An isoleucine on a helix, flanked by glutamates and lysines, is the most distinctive residue of this site: a greasy side chain in highly charged surroundings. The target is a DUF465 domain-containing protein from a Myxococcota bacterium, possibly just one domain of it, and the binder is a nanobody.

Target sequence: MSELLKSELEEKLQVLKIEHQALDKRLIELEKHLSMTTEEQMEAARLKKQKLRKKDEMSIIKDKLKQIEPES

Starting nanobody: QVQLVETGGGLVQTGGSLRLSCKASGRFVRYLVYGWFRQAPGKERDFVAKISRSDGSTTYADSVKGRFTISRDNASNMVYLLMNNLKPEDTAVYYCAASLIDDDDTTLERYYDYWGQGTQVTVSS

Computed backbone of the complex, before any changes:
């Protein structure tokens, strides 16, 4: 049971890392513009909020993994 | 990687119905945002519908609202587009697409990294 839970948490962590990287890539593309439009500024703000949420979710999962993984 | 395969296209009369299916296979497919796009002859590829990964909320192009329904089945990794009250204007190649970013702007094709080969839908008068 705990090994299945650990595996699911590790998968979620990997997905969150990939999602965070995709958001970061899009933000870098937007920030290459010398001047962002209003629409691009709104997009960047939304993506920054998503990126922060993904980072927070990763921290929660890492803490859960420490609680169920005694060998480290 | 992720592979997307569309099925269910064909010829249908005006006012008819058709259901498109998209089978997703590969890593992390249950976590993706899925969308349908279509490309009519001589036109750019246009957004049709998307379904969020987290709460299953849906977004539709204005031209298809009330007529089309997107859905997903995470157990089978299938995405569906039910098309009712079809019109000749709906004639196009329909593409299933997937994205890692779940945002209001995920109606734009640049957010979709994975694409199927497309399935032809032809609506006759």
């Amino acid at each position: 049971m705990s090994e299945l839970l650990k595996s699911e948490l590790e998968e979620k962590l990997q997905v969150l890392k990939i999602e965070h990287q995709a958001l970061d890539k899009r933000l870098i593309e937007l920030e290459k513009h010398l001047s962002m439009t209003t629409e691009e500024q709104m997009e960047a703000a939304r993506l920054k909020k998503q990126k922060l949420r993904k980072k927070d979710e990763m921290s929660i999962i890492k803490d859960k993994l420490k609680q169920i993984e005694p060998e480290s | 990687q992720v592979q997307l395969v569309e099925t269910g296209g064909g010829l249908v009369q005006t006012g008819g119905s058709l259901r498109l299916s998209c089978k997703a296979s590969g890593r992390f497919v249950r976590y993706l945002v899925y969308g349908w796009f279509r490309q009519a002859p001589g036109k750019e590829r246009d957004f049709v519908a998307k379904i969020s990964r987290s709460d299953g909320s849906t977004t539709y192009a204005d031209s298809v609202k009330g007529r089309f329904t997107i859905s997903r089945d995470n157990a089978s990794n299938m995405v569906y587009l039910l098309m009712n009250n079809l019109k000749p204007e709906d004639t196009a190649v329909y593409y299933c697409a997937a994205s890692l970013i779940d945002d209001d702007d995920t109606t734009l094709e640049r957010y979709y990294d994975y694409w199927g080969q497309g399935t032809q839908v032809t609506v006759s008068s």

Every structure here is computed, and every verdict on binding comes from a prediction about the interface, with nothing measured. Numbering runs straight along each chain, with no antibody scheme. Each mutant is compared with the parent, meaning the best design so far.

The first mutant, I101V, trims a methyl group in the nanobody's CDR3. The starting design has no reliable docked position, so the contacts of I101 are unknown. In this variant, the predicted bond with the target is about as strong as in the parent. The pose stays uncertain, and I101 is retained.

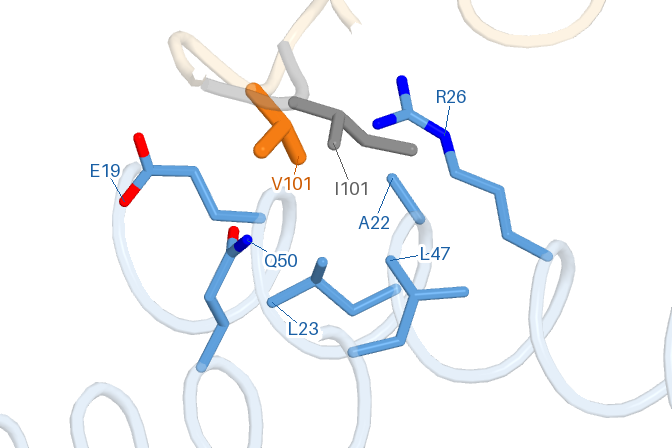
I101V near target A22, L23 and R26, with the old side chain gray, the new one orange and target residues blue. Throughout, dashed lines are the polar contacts of just the one model drawn; the text counts only contacts that most of the models share.

R30Y swaps a CDR1 arginine, its partners likewise unknown, for an aromatic ring. In this model, it appears to leave the nanobody worse at binding. No trustworthy pose emerges, though losing a positive charge could matter against so many glutamates.

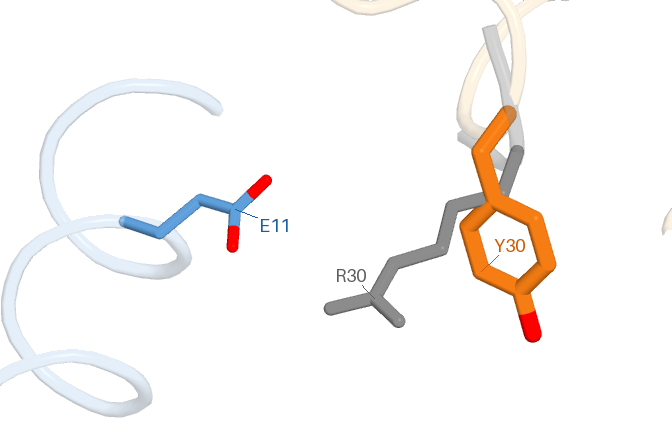
R30Y beside target E11.

Y111M puts a flexible thioether in place of a CDR3 tyrosine with no assignable contacts. The nanobody's predicted hold on the target loosens. The complex remains unsettled, so either the ring or its hydroxyl might be missed.

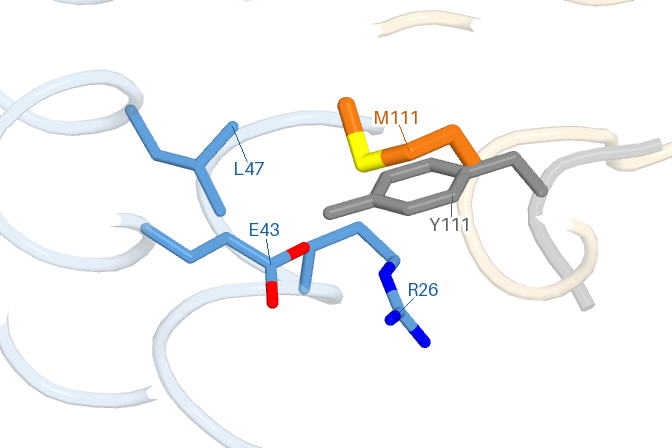
Y111M with target R26, E43 and L47.

Next door, R110T shortens and neutralizes a CDR3 arginine whose partners are unresolved. Think of it as a predicted downgrade to binding. Docking is still ambiguous, but threonine cannot form a salt bridge, which may be the cost.

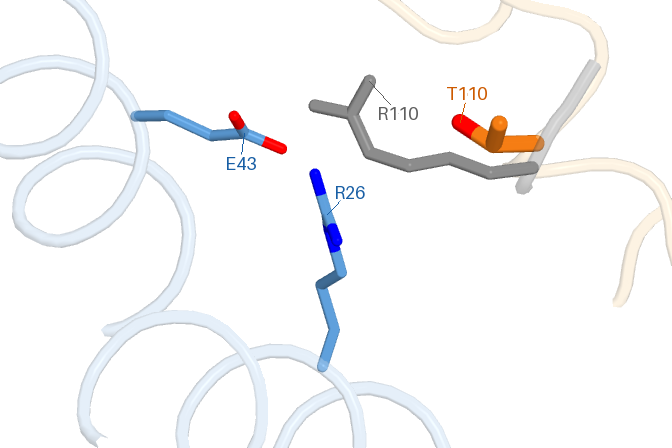
R110T with target R26 and E43.

R53E reverses a charge in CDR2, again with no known contacts to start from. Predicted affinity stands below the parent's. The mutant has no dependable pose, and repulsion from the target's acidic residues is only a guess.

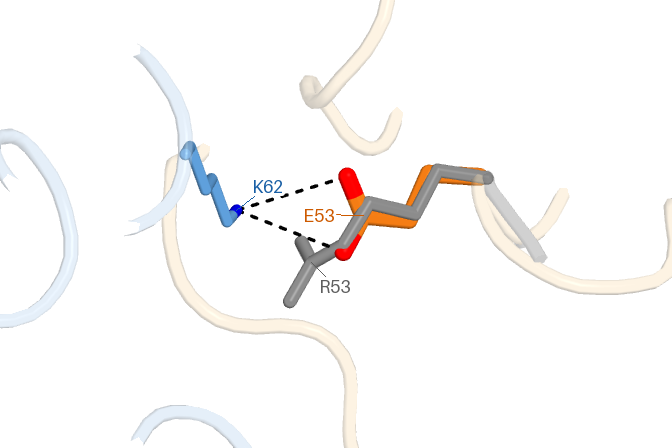
R53E near target K62, with the old binder laid onto the new pose.

Y111L returns to the unplaced CDR3 tyrosine with a branched aliphatic side chain. For this variant, the modelled interface binds worse. Its geometry is uncertain, but taken with methionine it suggests that hydrophobicity alone is not enough here.

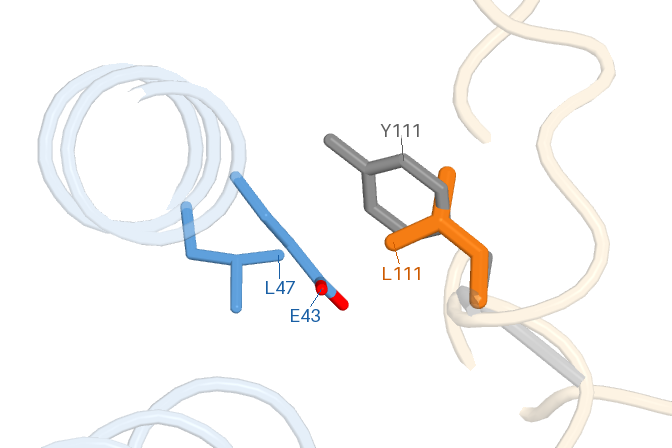
Y111L with target E43 and L47, the old binder superposed on the new pose.

R30S tries a small polar residue at the CDR1 arginine, whose contacts remain unknown. The computed bond with the target is weaker than in the parent, and no firm pose appears. Large and small neutral residues both fall short, pointing to the charge as the likely asset.

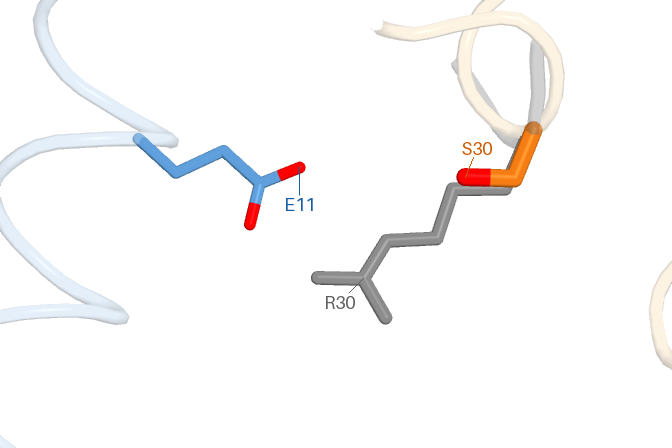
R30S beside target E11.

Y111W keeps position 111 aromatic but enlarges the ring, still without a map of the tyrosine's contacts. It appears to leave the modelled nanobody poorer at binding. Docking stays unresolved, but all three replacements lack tyrosine's hydroxyl and particular shape, so either could be what counts.

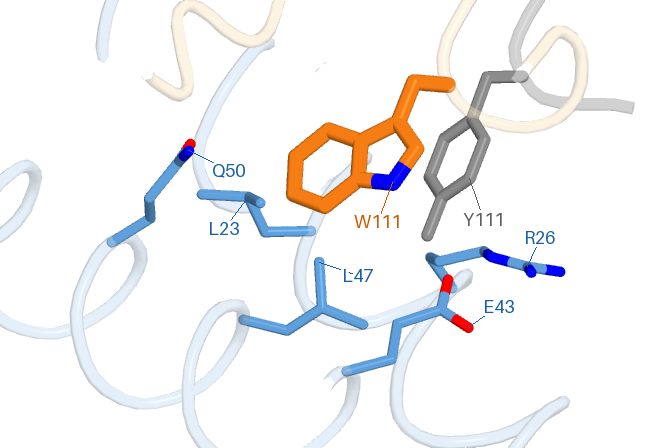
Y111W among target L23, R26, E43, L47 and Q50.

F28S removes a CDR1 phenyl ring that has no established partners. The predicted hold loosens. Lost hydrophobic surface is a plausible cause, although the model cannot place this mutant with confidence.

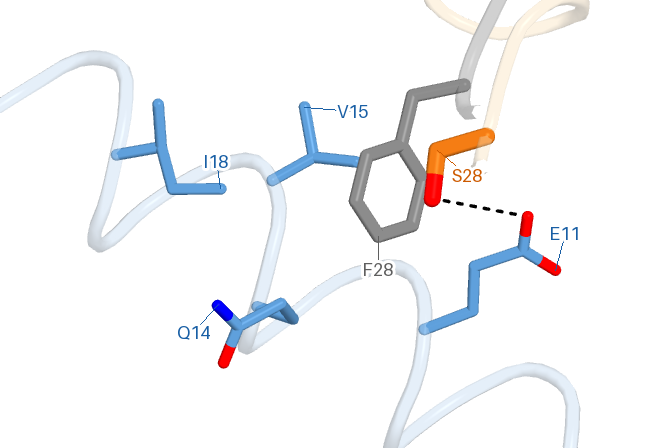
F28S facing target E11, Q14, V15 and I18.

D105Y exchanges a CDR3 aspartate, contacts undetermined, for tyrosine. Think of it as roughly neutral for predicted binding. The new ring lies against target R46, as aromatics often do with arginine, but brings no clear benefit, so the starting design remains the parent.

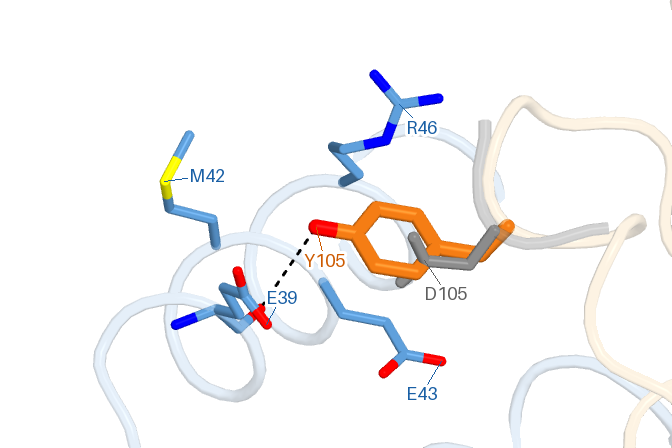
D105Y with target E39, M42, E43 and R46.

T107I makes a CDR3 threonine with no identified partner larger and nonpolar. Predicted affinity stands above the parent's, and the replacement is carried forward. I107 makes no consistent contact with the target, so contacts don't explain the gain; an effect on loop shape is possible. The new parent docks clearly enough to read its interface.

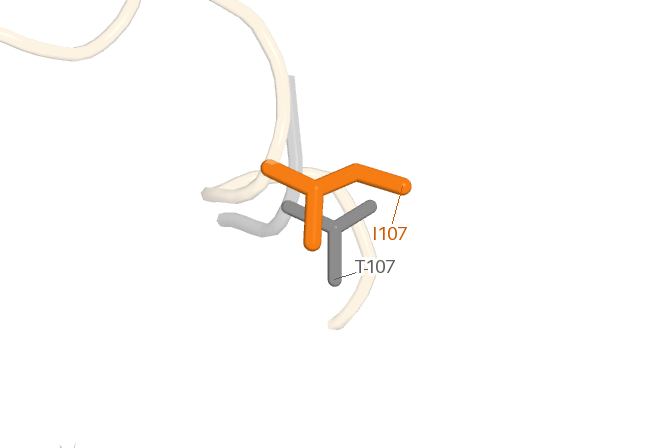
T107I, with no target residue close enough to draw.

F28D puts a carboxylate where the nanobody's phenylalanine rests on target E11, Q14, V15 and I18. The modelled interface binds far worse, and the defined pose is lost. As with serine, the ring's cover over V15 and I18 is presumably missed, and aspartate may also repel E11.

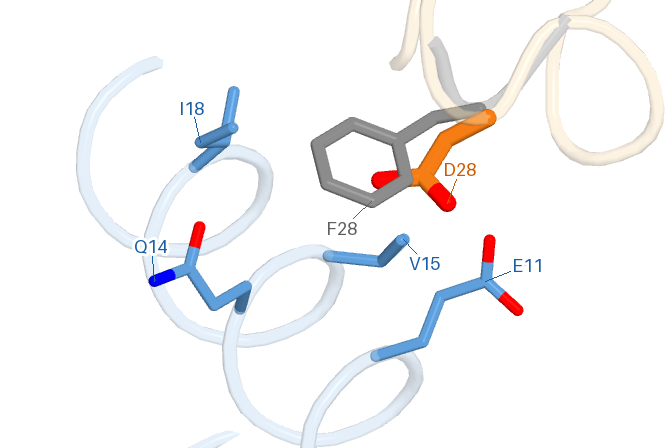
F28D laid onto the earlier design's pose, with target E11, Q14, V15 and I18.

I101Y enlarges the CDR3 isoleucine that nestles against target A22 and L23. The predicted bond is much weaker than in the parent, with no reliable pose left. Since valine was tolerated in the starting design, this spot probably suits a compact aliphatic group and lacks room for tyrosine.

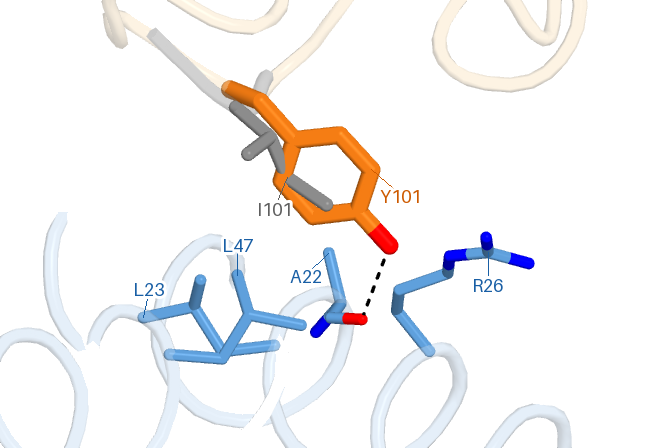
I101Y with target A22, L23, R26 and L47.

L100H brings an imidazole to the CDR3 position where leucine touches target I18 and A22. In this model, it appears to leave the nanobody far better at binding, and it joins T107I in the parent. H100 keeps the I18 contact and gives up A22, which hardly explains so large a gain. Perhaps a polar ring better suits the border between I18 and the acidic E19.

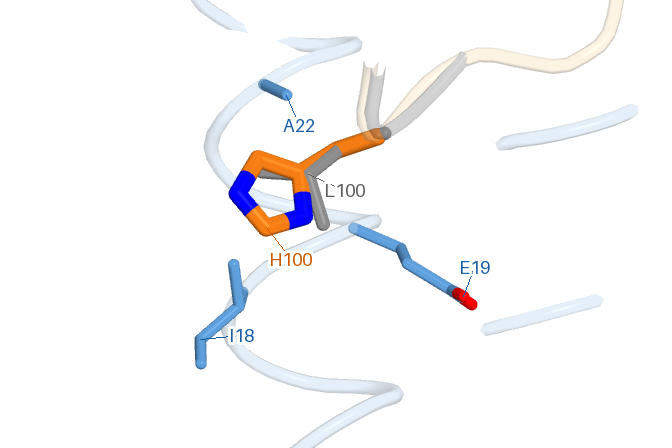
L100H with target I18, E19 and A22.

Y31H alters a CDR1 tyrosine that hydrogen-bonds to target E11 and leans on both E11 and V15. The predicted hold loosens, so Y31 stays. Histidine preserves the hydrogen bond and the V15 contact but no longer packs against E11, while nanobody D104 gains a salt bridge to target R46. The smaller ring seems to cover too little for that new pair to compensate.

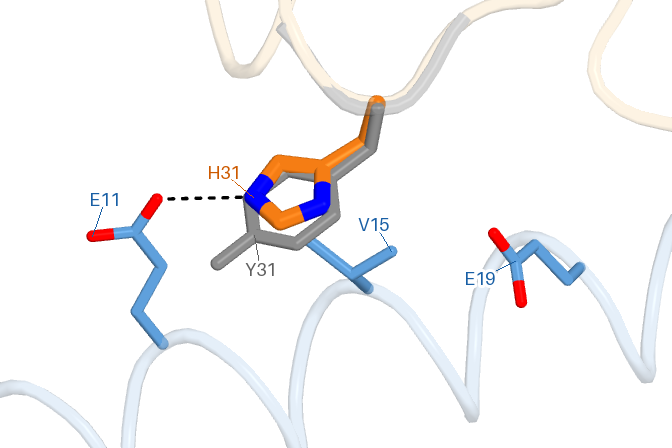
Y31H with target E11, V15 and E19.

D103S shrinks a CDR3 aspartate that forms a salt bridge with target R46, hydrogen-bonds to Q50 and touches L47. Think of it as a predicted upgrade to binding, and it passes into the parent. Serine only grazes Q50, but nanobody I101 now reaches target R26, and nanobody Y111 reaches L47. Removing a charge from beside that leucine may let the loop settle, outweighing the lost salt bridge.

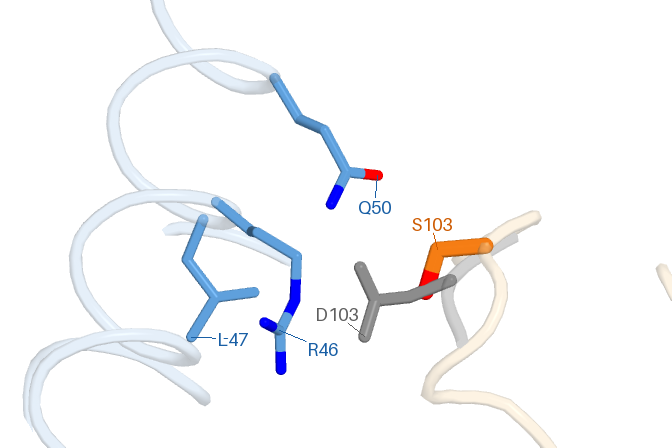
D103S with target R46, L47 and Q50.

Y31V puts a short, branched side chain in place of the tyrosine that bonds to target E11 and packs against E11 and V15. Predicted affinity stands far below the parent's, and the pose becomes uncertain. Valine offers neither a ring nor a hydrogen bond donor, which probably explains why it costs more than histidine.

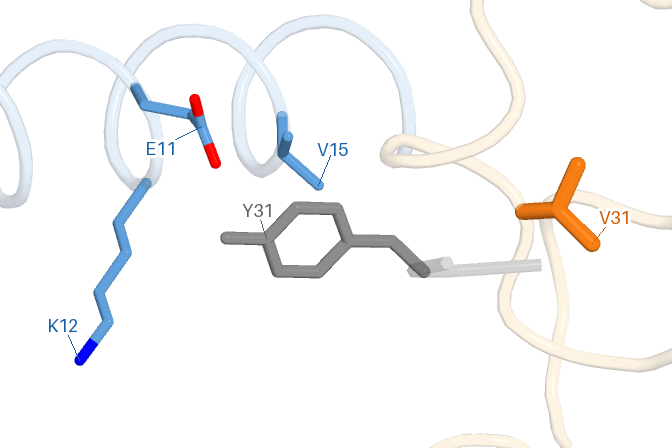
Y31V laid onto the earlier design's pose, with target E11, K12 and V15.

The best design overall is L100H/D103S/T107I. It is predicted to bind far better than the start, although its modelled interface is only moderately confident.

Final nanobody: QVQLVETGGGLVQTGGSLRLSCKASGRFVRYLVYGWFRQAPGKERDFVAKISRSDGSTTYADSVKGRFTISRDNASNMVYLLMNNLKPEDTAVYYCAASHIDSDDTILERYYDYWGQGTQVTVSS

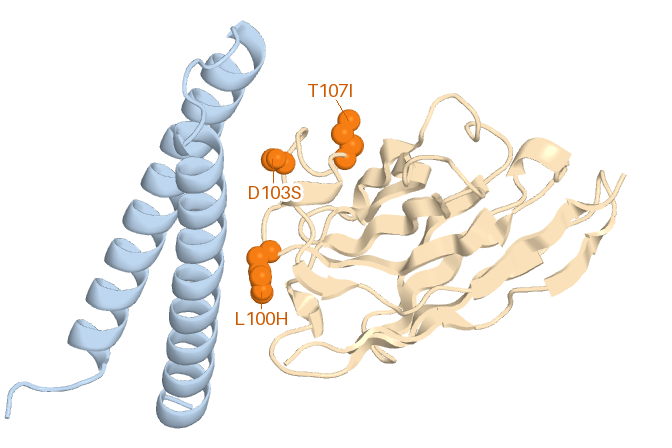
The final complex, with the target pale blue, the nanobody pale orange and side chains that differ from the start as orange spheres.

What the predictions favor is cover for the target's exposed hydrophobic residues, with matching charges around them. In CDR1, that means phenylalanine at 28 over target V15 and I18, and tyrosine at 31 to pack on V15 and hydrogen-bond to E11. In CDR3, they favor histidine at 100 against target I18 and E19, a compact aliphatic residue at 101 against A22, L23 and R26, and tyrosine at 111, which lies on R26 and L47 and hydrogen-bonds to E43. Serine is preferred to aspartate at 103, and isoleucine to threonine at 107, apparently for indirect reasons.

Nanobody R30, R53 and R110 pair with target E11, E19 and E43 respectively in the final model, and every replacement tried for them lowers predicted binding. Nanobody D105 pairs with target R46, though tyrosine did about as well in the starting design. Untested contacts link nanobody D113 to target K25 and nanobody R27 to target Q14. Two like-charge pairs remain, nanobody R53 near target K54 and nanobody D105 near target E43.

The predictions argue against small polar or acidic residues at 28, a bulky ring at 101, giving up either the tyrosine at 31 or the one at 111, and neutralizing or reversing those three arginines. They also caution against judging by salt bridges alone, since a mutant here can gain one and fare worse, or lose one and fare better.